A binder to this site on the bacterial YlxP-like protein has to satisfy two kinds of chemistry side by side: aromatic rings on a helix and a neighbouring strand that call for nonpolar cover, and amides and carboxylates that call for polar partners.

The target sequence is: MVVALLTVEILVPGSASLKEKRGVVKRIKDRSRNKFNISVAEVDFQDKWQRAKLAFALVGSDHKNAETTMQKLFQMLDSDYGFEIVNFNFEFL

The starting binder, a 115-residue nanobody, is: QLQLVESGGGLVQAGGSMRLSCAASRNANIAVWGWHRQAPGKQRELVAKINDLGTKYADSVKGRFTISRDNTKNTVYLQMNSLKVEDTAVYYCAATVLPENARYWGQGTQVTVSS

Folding the sequences together gives this model.
């Protein structure tokens, strides 16, 4: 059994309001849950217009599969034109 | 430790072309390759990046620059066409290695575009 955690900090340079940032965050959360069997939450910077920290978690039976899933998730996030990842961390329990 | 070595920089006339290369010192799981640049007195900026799903470009270089990679050689390339004086900068290669939580940088290569 493994628990995989990915945390990312993003910048949303085109955002001019908290409402616009929250829209980007909602799209990330929805897309991530649609593509992957994961839990996701905004975990910091909720009051910032152009910054957010997101955490993604999954439970798996196999370390390699959990690692591959989280790497694919990271790749999807990194390819998005709507924001930039400025910090990240992978952790496996 | 991963080392990144850039090559291919130098002096070029405006309107010309140049190809940069960056090789990793070992076979590693490089999830994202990137090229960044820093002009004198400016902050380092993203130029282009490539991962398994595609590429991204800064607006200022889109249509003129192409990032590509060869995973068998652990190498990333930047083809720069229609060069402008504004493209003058030190160009840095970057690699994100997963799951190491690590991002590595090269030492930089100077690109100078003369009019």
């Amino acid at each position: 059994m493994v628990v995989a955690l990915l945390t990312v900090e993003i910048l949303v340079p085109g955002s001019a309001s908290l409402k616009e940032k929250r829209g980007v965050v909602k799209r990330i959360k929805d897309r991530s849950r649609n593509k992957f069997n994961i839990s996701v939450a905004e975990v910091d910077f909720q009051d910032k217009w152009q910054r957010a920290k997101l955490a993604f978690a999954l439970v798996g039976s196999d370390h390699k599969n959990a690692e591959t899933t989280m790497q694919k998730l990271f790749q999807m996030l990194d390819s998005d034109y709507g924001f930039e990842i400025v910090n990240f961390n992978f952790e496996f329990l | 430790q991963l080392q990144l070595v850039e090559s291919g920089g130098g002096l070029v006339q405006a309107g010309g072309s140049m190809r940069l290369s960056c090789a990793a010192s070992r076979n590693a799981n490089i999830a994202v390759w990137g090229w960044h640049r820093q002009a004198p007195g400016k902050q380092r900026e993203l130029v282009a990046k490539i991962n398994d799903l595609g590429t991204k470009y800064a607006d200022s270089v889109k249509g003129r620059f192409t990032i590509s990679r060869d995973n068998t050689k652990n190498t990333v390339y930047l083809q720069m066409n229609s060069l402008k004086v504004e493209d003058t900068a030190v160009y840095y290669c970057a690699a994100t290695v997963l799951p190491e939580n690590a991002r590595y940088w090269g030492q930089g290569t100077q690109v100078t575009v003369s009019s």

Numbering runs sequentially along each chain and follows no antibody scheme. Every structure, and every gain, loss or neutral effect, is computed rather than measured.

The first step is N51L in CDR2, and its predicted affinity is far lower than that of the starting design. The binder's Asn51 hydrogen-bonds to target Gln75, including its backbone, and to target Asp78. A leucine side chain is similar in size but cannot form these bonds, which probably explains why the variant has no reliable bound pose.

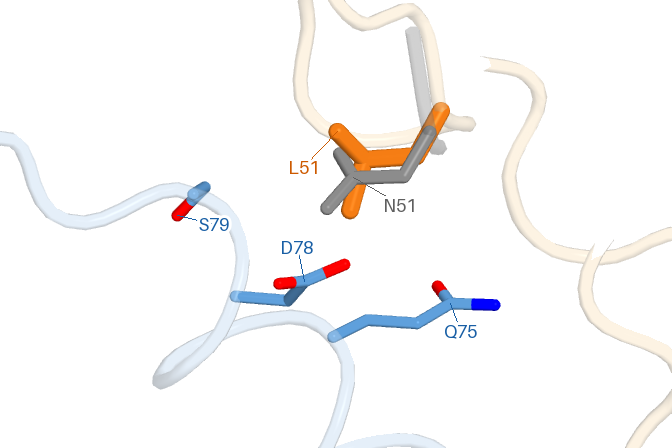
N51L beside target Gln75, Asp78 and Ser79, with the old side chain gray, the new one orange and target residues blue. Dashes in these pictures mark polar contacts in a single prediction; a bond that most other predictions lack is treated as absent in the text.

The binder with V32I and N101S is predicted to roughly match the starting design. In CDR1, Ile32 keeps valine's contact with target Asp78 and adds Phe74. In CDR3, Ser101 retains the hydrogen bond to the backbone of target Phe90 but trades a bond to Asn89 for packing against Phe88. Gains and losses appear to cancel, and neither replacement is kept.

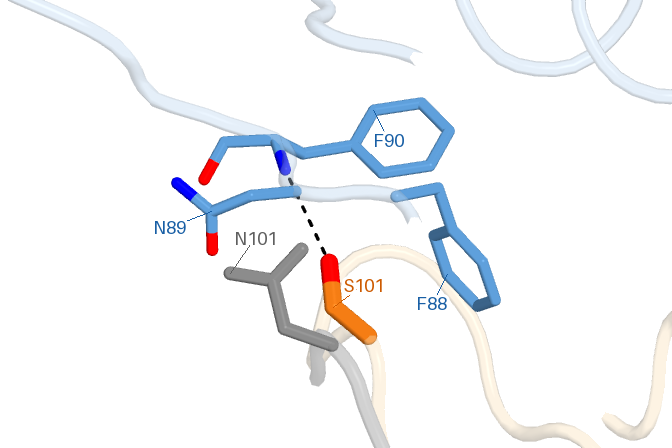
N101S beside target Phe88, Asn89 and Phe90.

Modelling suggests that V32Y, K49R and D52Y together severely hinder recognition of the target. Originally, binder Lys49 forms salt bridges with target Asp78 and Glu84, while binder Val32 and Asp52 lie against target Asp78 and Gln75, respectively. Arginine preserves the charge, but three larger side chains may crowd the helix. No dependable pose is available to check this.

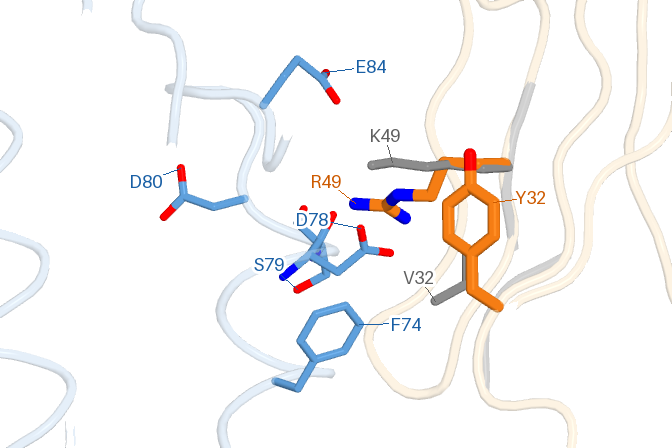
K49R and V32Y, laid onto the earlier design's pose, near target Phe74, Asp78 and Glu84.

Predicted affinity after T96F and N101D stands below that of the starting design. Binder Thr96 sits against target Phe74 and Phe88, where another ring may not fit, and binder Asp101 lacks the amide donor that asparagine offers the target strand at Asn89 and Phe90. Either could be responsible, as the variant's placement is uncertain.

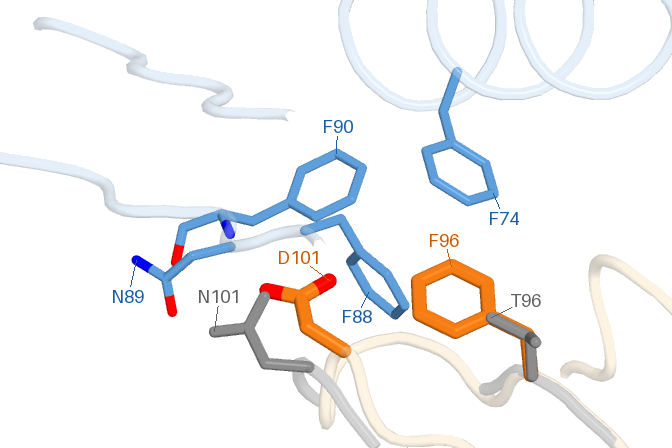
N101D and T96F, laid onto the earlier design's pose, near target Phe74, Phe88, Asn89 and Phe90.

The combination of L53G, K56N and T96V seems to hurt predicted binding badly. Glycine removes the side chain that covers target Gln75 and Met76. Asparagine lacks the reach and charge of binder Lys56, which lies along target Asp80 and Tyr81 and pairs with Glu84, while valine removes the hydroxyl of binder Thr96. The pose is unresolved, and the effects cannot be separated.

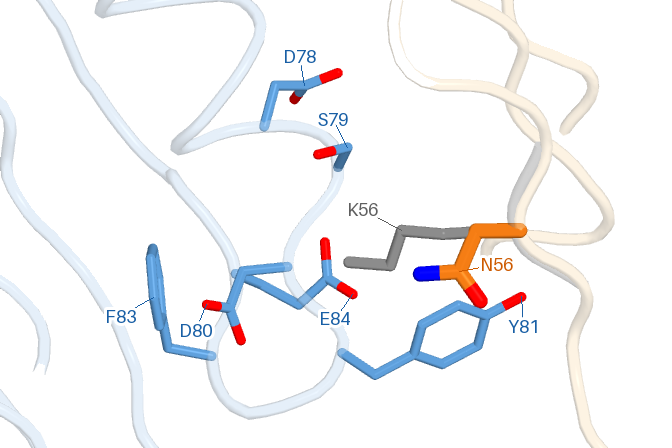
K56N, laid onto the earlier design's pose, near target Asp80, Tyr81 and Glu84.

Variant V32K has far lower predicted affinity than the starting design. Since binder Val32 touches target Asp78, lysine might seem to offer a salt bridge, yet no convincing complex emerges. Binder Lys49 already pairs with that carboxylate, and a second long cation may be hard to accommodate.

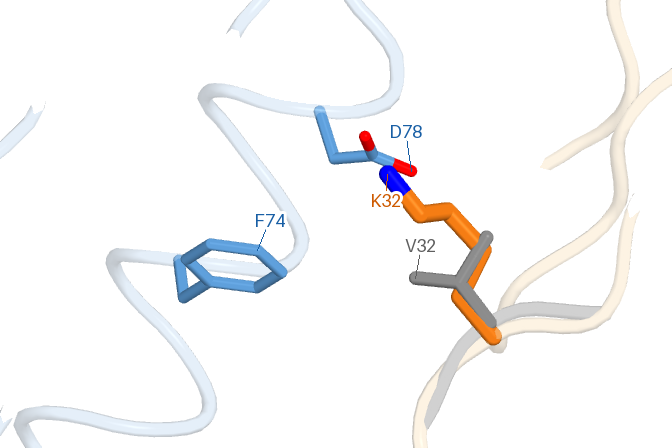
V32K, laid onto the earlier design's pose, near target Phe74 and Asp78.

The binder with N51S, K56Y and T96I is predicted to underperform the starting design by a wide margin. Serine may be too short to bridge target Gln75 and Asp78, tyrosine cannot form the salt bridge to target Glu84, and isoleucine adds bulk beside target Phe74 and Phe88. Without a trustworthy pose, these remain inferences.

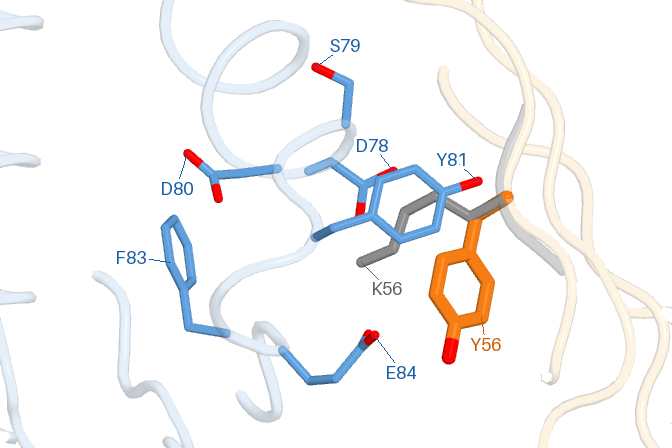
K56Y, laid onto the earlier design's pose, near target Asp80, Tyr81 and Glu84.

Modelling suggests that K49H with L53N strongly hinders recognition. Histidine is shorter than lysine and mostly neutral, so it probably forfeits the salt bridges to target Asp78 and Glu84. Asparagine puts a polar group where leucine meets target Met76. The new contacts cannot be assigned, and the starting nanobody remains the best design so far.

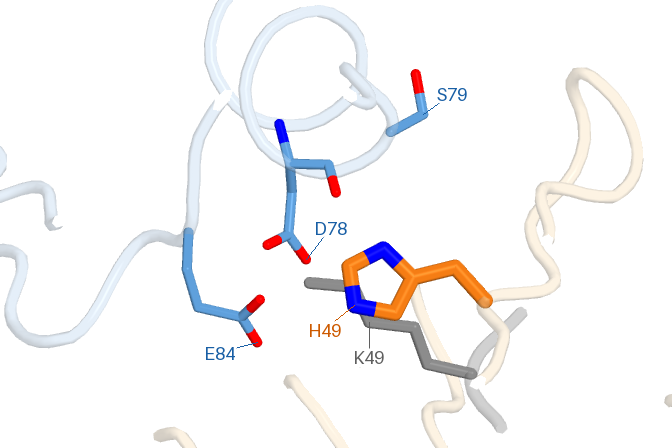
K49H near target Asp78, Ser79 and Glu84.

Predicted affinity after L98F stands far above that of the starting design. Leu98, in the binder's CDR3, rests against target Gln71, Phe74, Phe88 and Phe90. Phenylalanine keeps these partners and reaches target Met70, suggesting that it fills the largely aromatic patch more completely. Binder Asn51 and Asp52 also gain hydrogen bonds to target Ser79 and Gln75, respectively. L98F is carried forward.

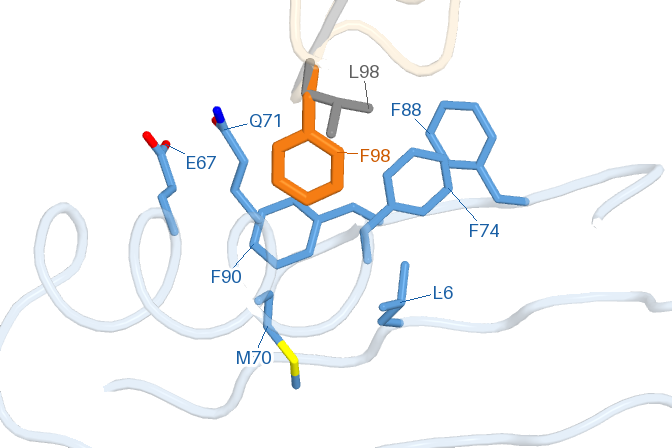
L98F among target Met70, Gln71, Phe74, Phe88 and Phe90.

Adding N29D and L53V seems to help predicted binding further. Binder Asp29 loses asparagine's hydrogen bond to target Gln71, whereas binder Val53 keeps leucine's contacts with target Gln75 and Met76 and adds Ser79. Binder Thr55 and Lys62 gain contacts with target Tyr81, and binder Lys56 bonds to the backbone of target Phe83. The smaller valine may let CDR2 settle against this loop, although neither replacement is tested alone. Both are kept.

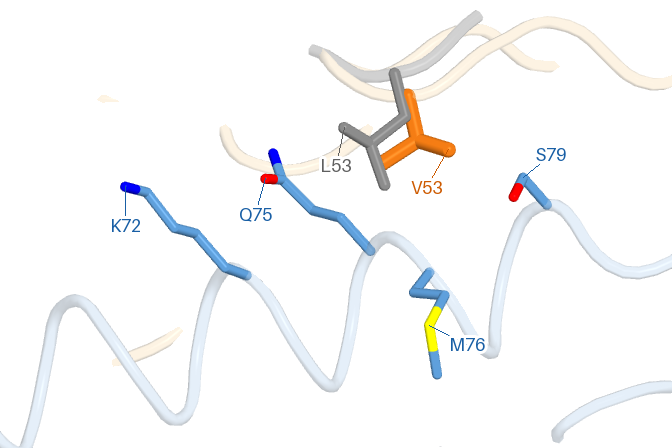
L53V beside target Gln75, Met76 and Ser79.

The variant with K56Y and T96W has far lower predicted affinity than the best design so far. Binder Tyr56 still touches target Tyr81 but loses lysine's hydrogen bonds to the backbone of Asp80 and Phe83. Binder Trp96 finds no partners beyond target Phe74 and Phe88, which threonine already contacts. Weaker anchoring to the loop is a plausible cause, though the added bulk may contribute.

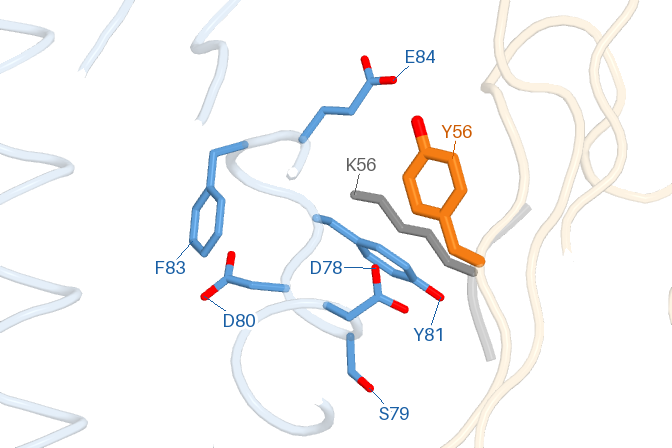
K56Y beside target Asp80, Tyr81 and Phe83.

The binder with T55Y, T96V and F98T is predicted to fall far short of the best design so far. Threonine is probably too small and polar to replace binder Phe98, which in this design spans the hydrophobic patch and reaches target Leu6. The accompanying replacements alter residues that meet target Tyr81, Phe74 and Phe88, and with no settled pose their share is unknown.

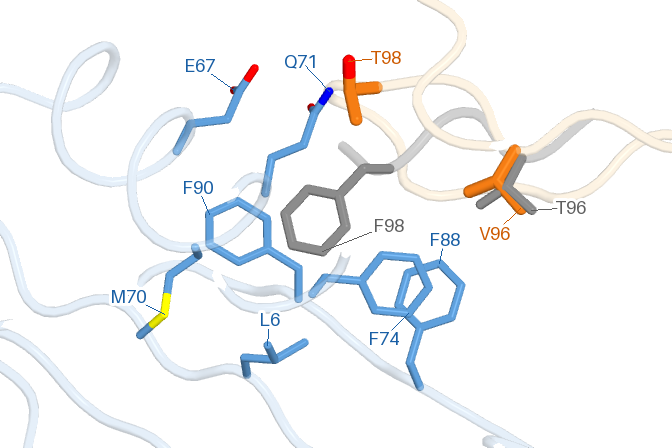
F98T and T96V, laid onto the earlier design's pose, near target Leu6, Met70, Phe74, Phe88 and Phe90.

Modelling suggests that D29R with V32L greatly hinders recognition. Locally little changes: binder Arg29, like aspartate, only grazes target Gln71, and binder Leu32 still meets target Asp78. However, binder Thr96 loses target Phe74, and binder Phe98 loses target Leu6 and Met70. Larger CDR1 side chains may therefore disturb the seating of CDR3.

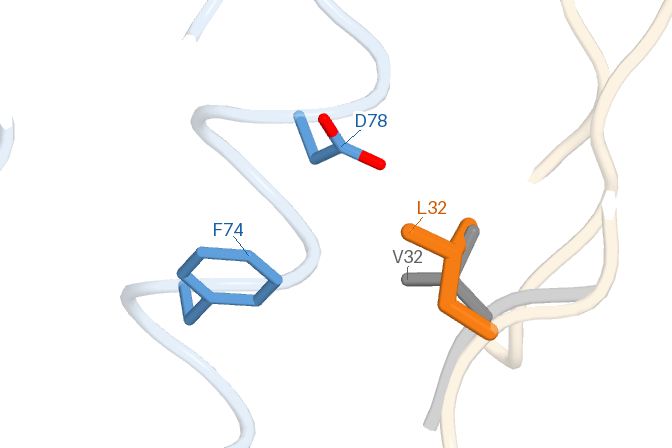
V32L beside target Phe74 and Asp78.

Predicted affinity after F98M, P99T and A102S stands above that of the best design so far. In CDR3, flexible Met98 reaches all of phenylalanine's partners. Binder Thr99 keeps proline's contact with target Glu67 and adds Phe90, while binder Ser102, like alanine, scarcely meets target Phe88. Elsewhere, binder Ala31 gains target Phe74 and hydrogen bonds form to target Gln71 and Asp78, as others to Tyr81 and Phe83 disappear. Removing proline may let the loop adjust, but the credit belongs to the set, and all three are carried forward.

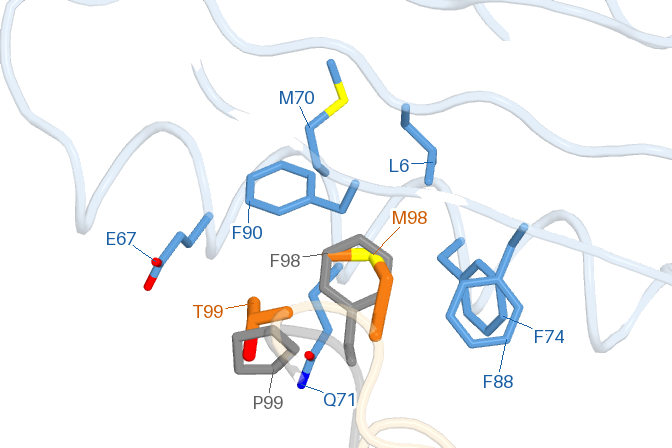
F98M and P99T near target Leu6, Glu67, Met70, Phe74, Phe88 and Phe90.

On that background, M98L seems about neutral for predicted binding. Leucine gives up target Leu6 but retains the rest of the patch, and binder Ala31 loses target Phe74. Because leucine trails phenylalanine so clearly in the starting background, the preference here may depend on the surrounding binder residues. Methionine stays.

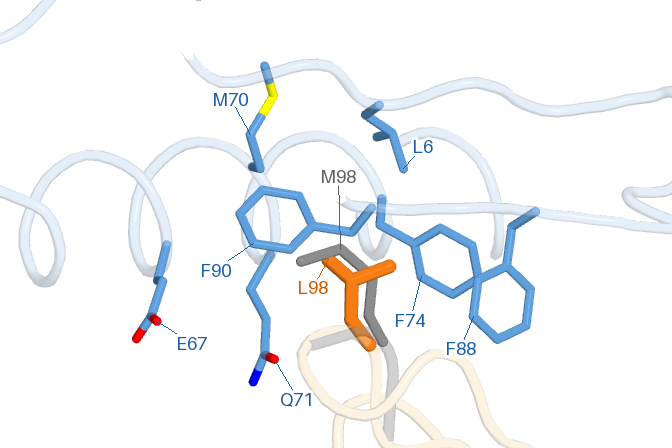
M98L among target Leu6, Met70, Phe74, Phe88 and Phe90.

The variant with N51Y, V53Q and N101E has far lower predicted affinity than the best design so far. Binder Tyr51 still hydrogen-bonds to target Asp78 and Ser79, but no longer to the backbone of Gln75. Binder Gln53 makes no lasting contact where valine touches target Gln75 and Ser79, and binder Glu101 keeps asparagine's partners. Binder Lys49 loses its bond to the backbone of target Asp78, and binder Met98 loses target Phe88. A new salt bridge from binder Arg103 to target Asp78 apparently cannot compensate.

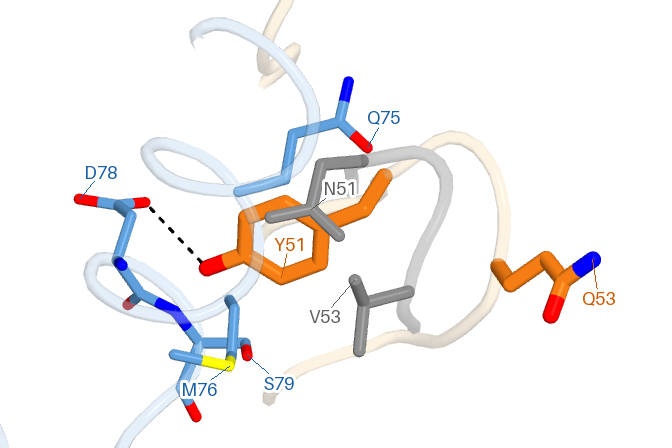
N51Y and V53Q beside target Gln75, Met76, Asp78 and Ser79.

The best design overall differs from the start by N29D, L53V, L98M, P99T and A102S. It is predicted to bind far better than the starting nanobody, and its interface is modelled with confidence.

Its sequence is: QLQLVESGGGLVQAGGSMRLSCAASRNADIAVWGWHRQAPGKQRELVAKINDVGTKYADSVKGRFTISRDNTKNTVYLQMNSLKVEDTAVYYCAATVMTENSRYWGQGTQVTVSS

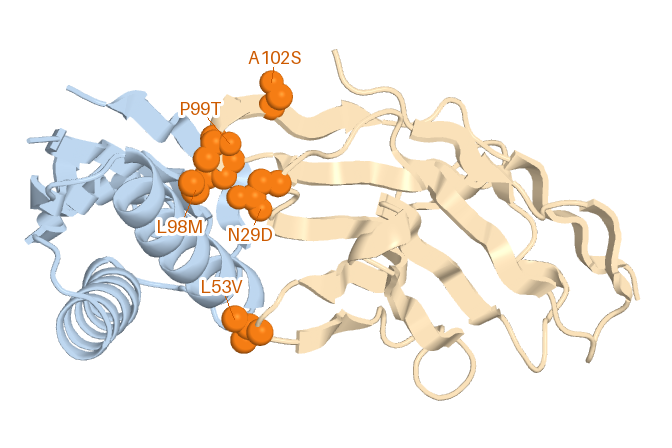
The whole final complex, with the target pale blue, the binder pale orange and side chains that differ from the start as orange spheres.

For this target, the predictions favor a sizeable nonpolar side chain at binder position 98 to cover target Met70, Phe74, Phe88 and Phe90: phenylalanine in the original CDR3, or methionine or leucine alongside binder Thr99 and Ser102. They also favor keeping CDR2's polar anchors, with Asn51 at target Gln75 and Asp78, Lys49 at target Asp78, and Lys56 along the target backbone near Asp80. Compact binder residues, Val32, Val53 and Thr96, supply the surrounding packing, and binder Asn101 bonds to the target strand. The clearest things to avoid are leucine at binder position 51 and lysine at 32. On the weaker evidence of combined replacements, the predictions also disfavor losing either CDR2 lysine anchor, placing an aromatic ring at 96, or putting a polar side chain at 53 or 98.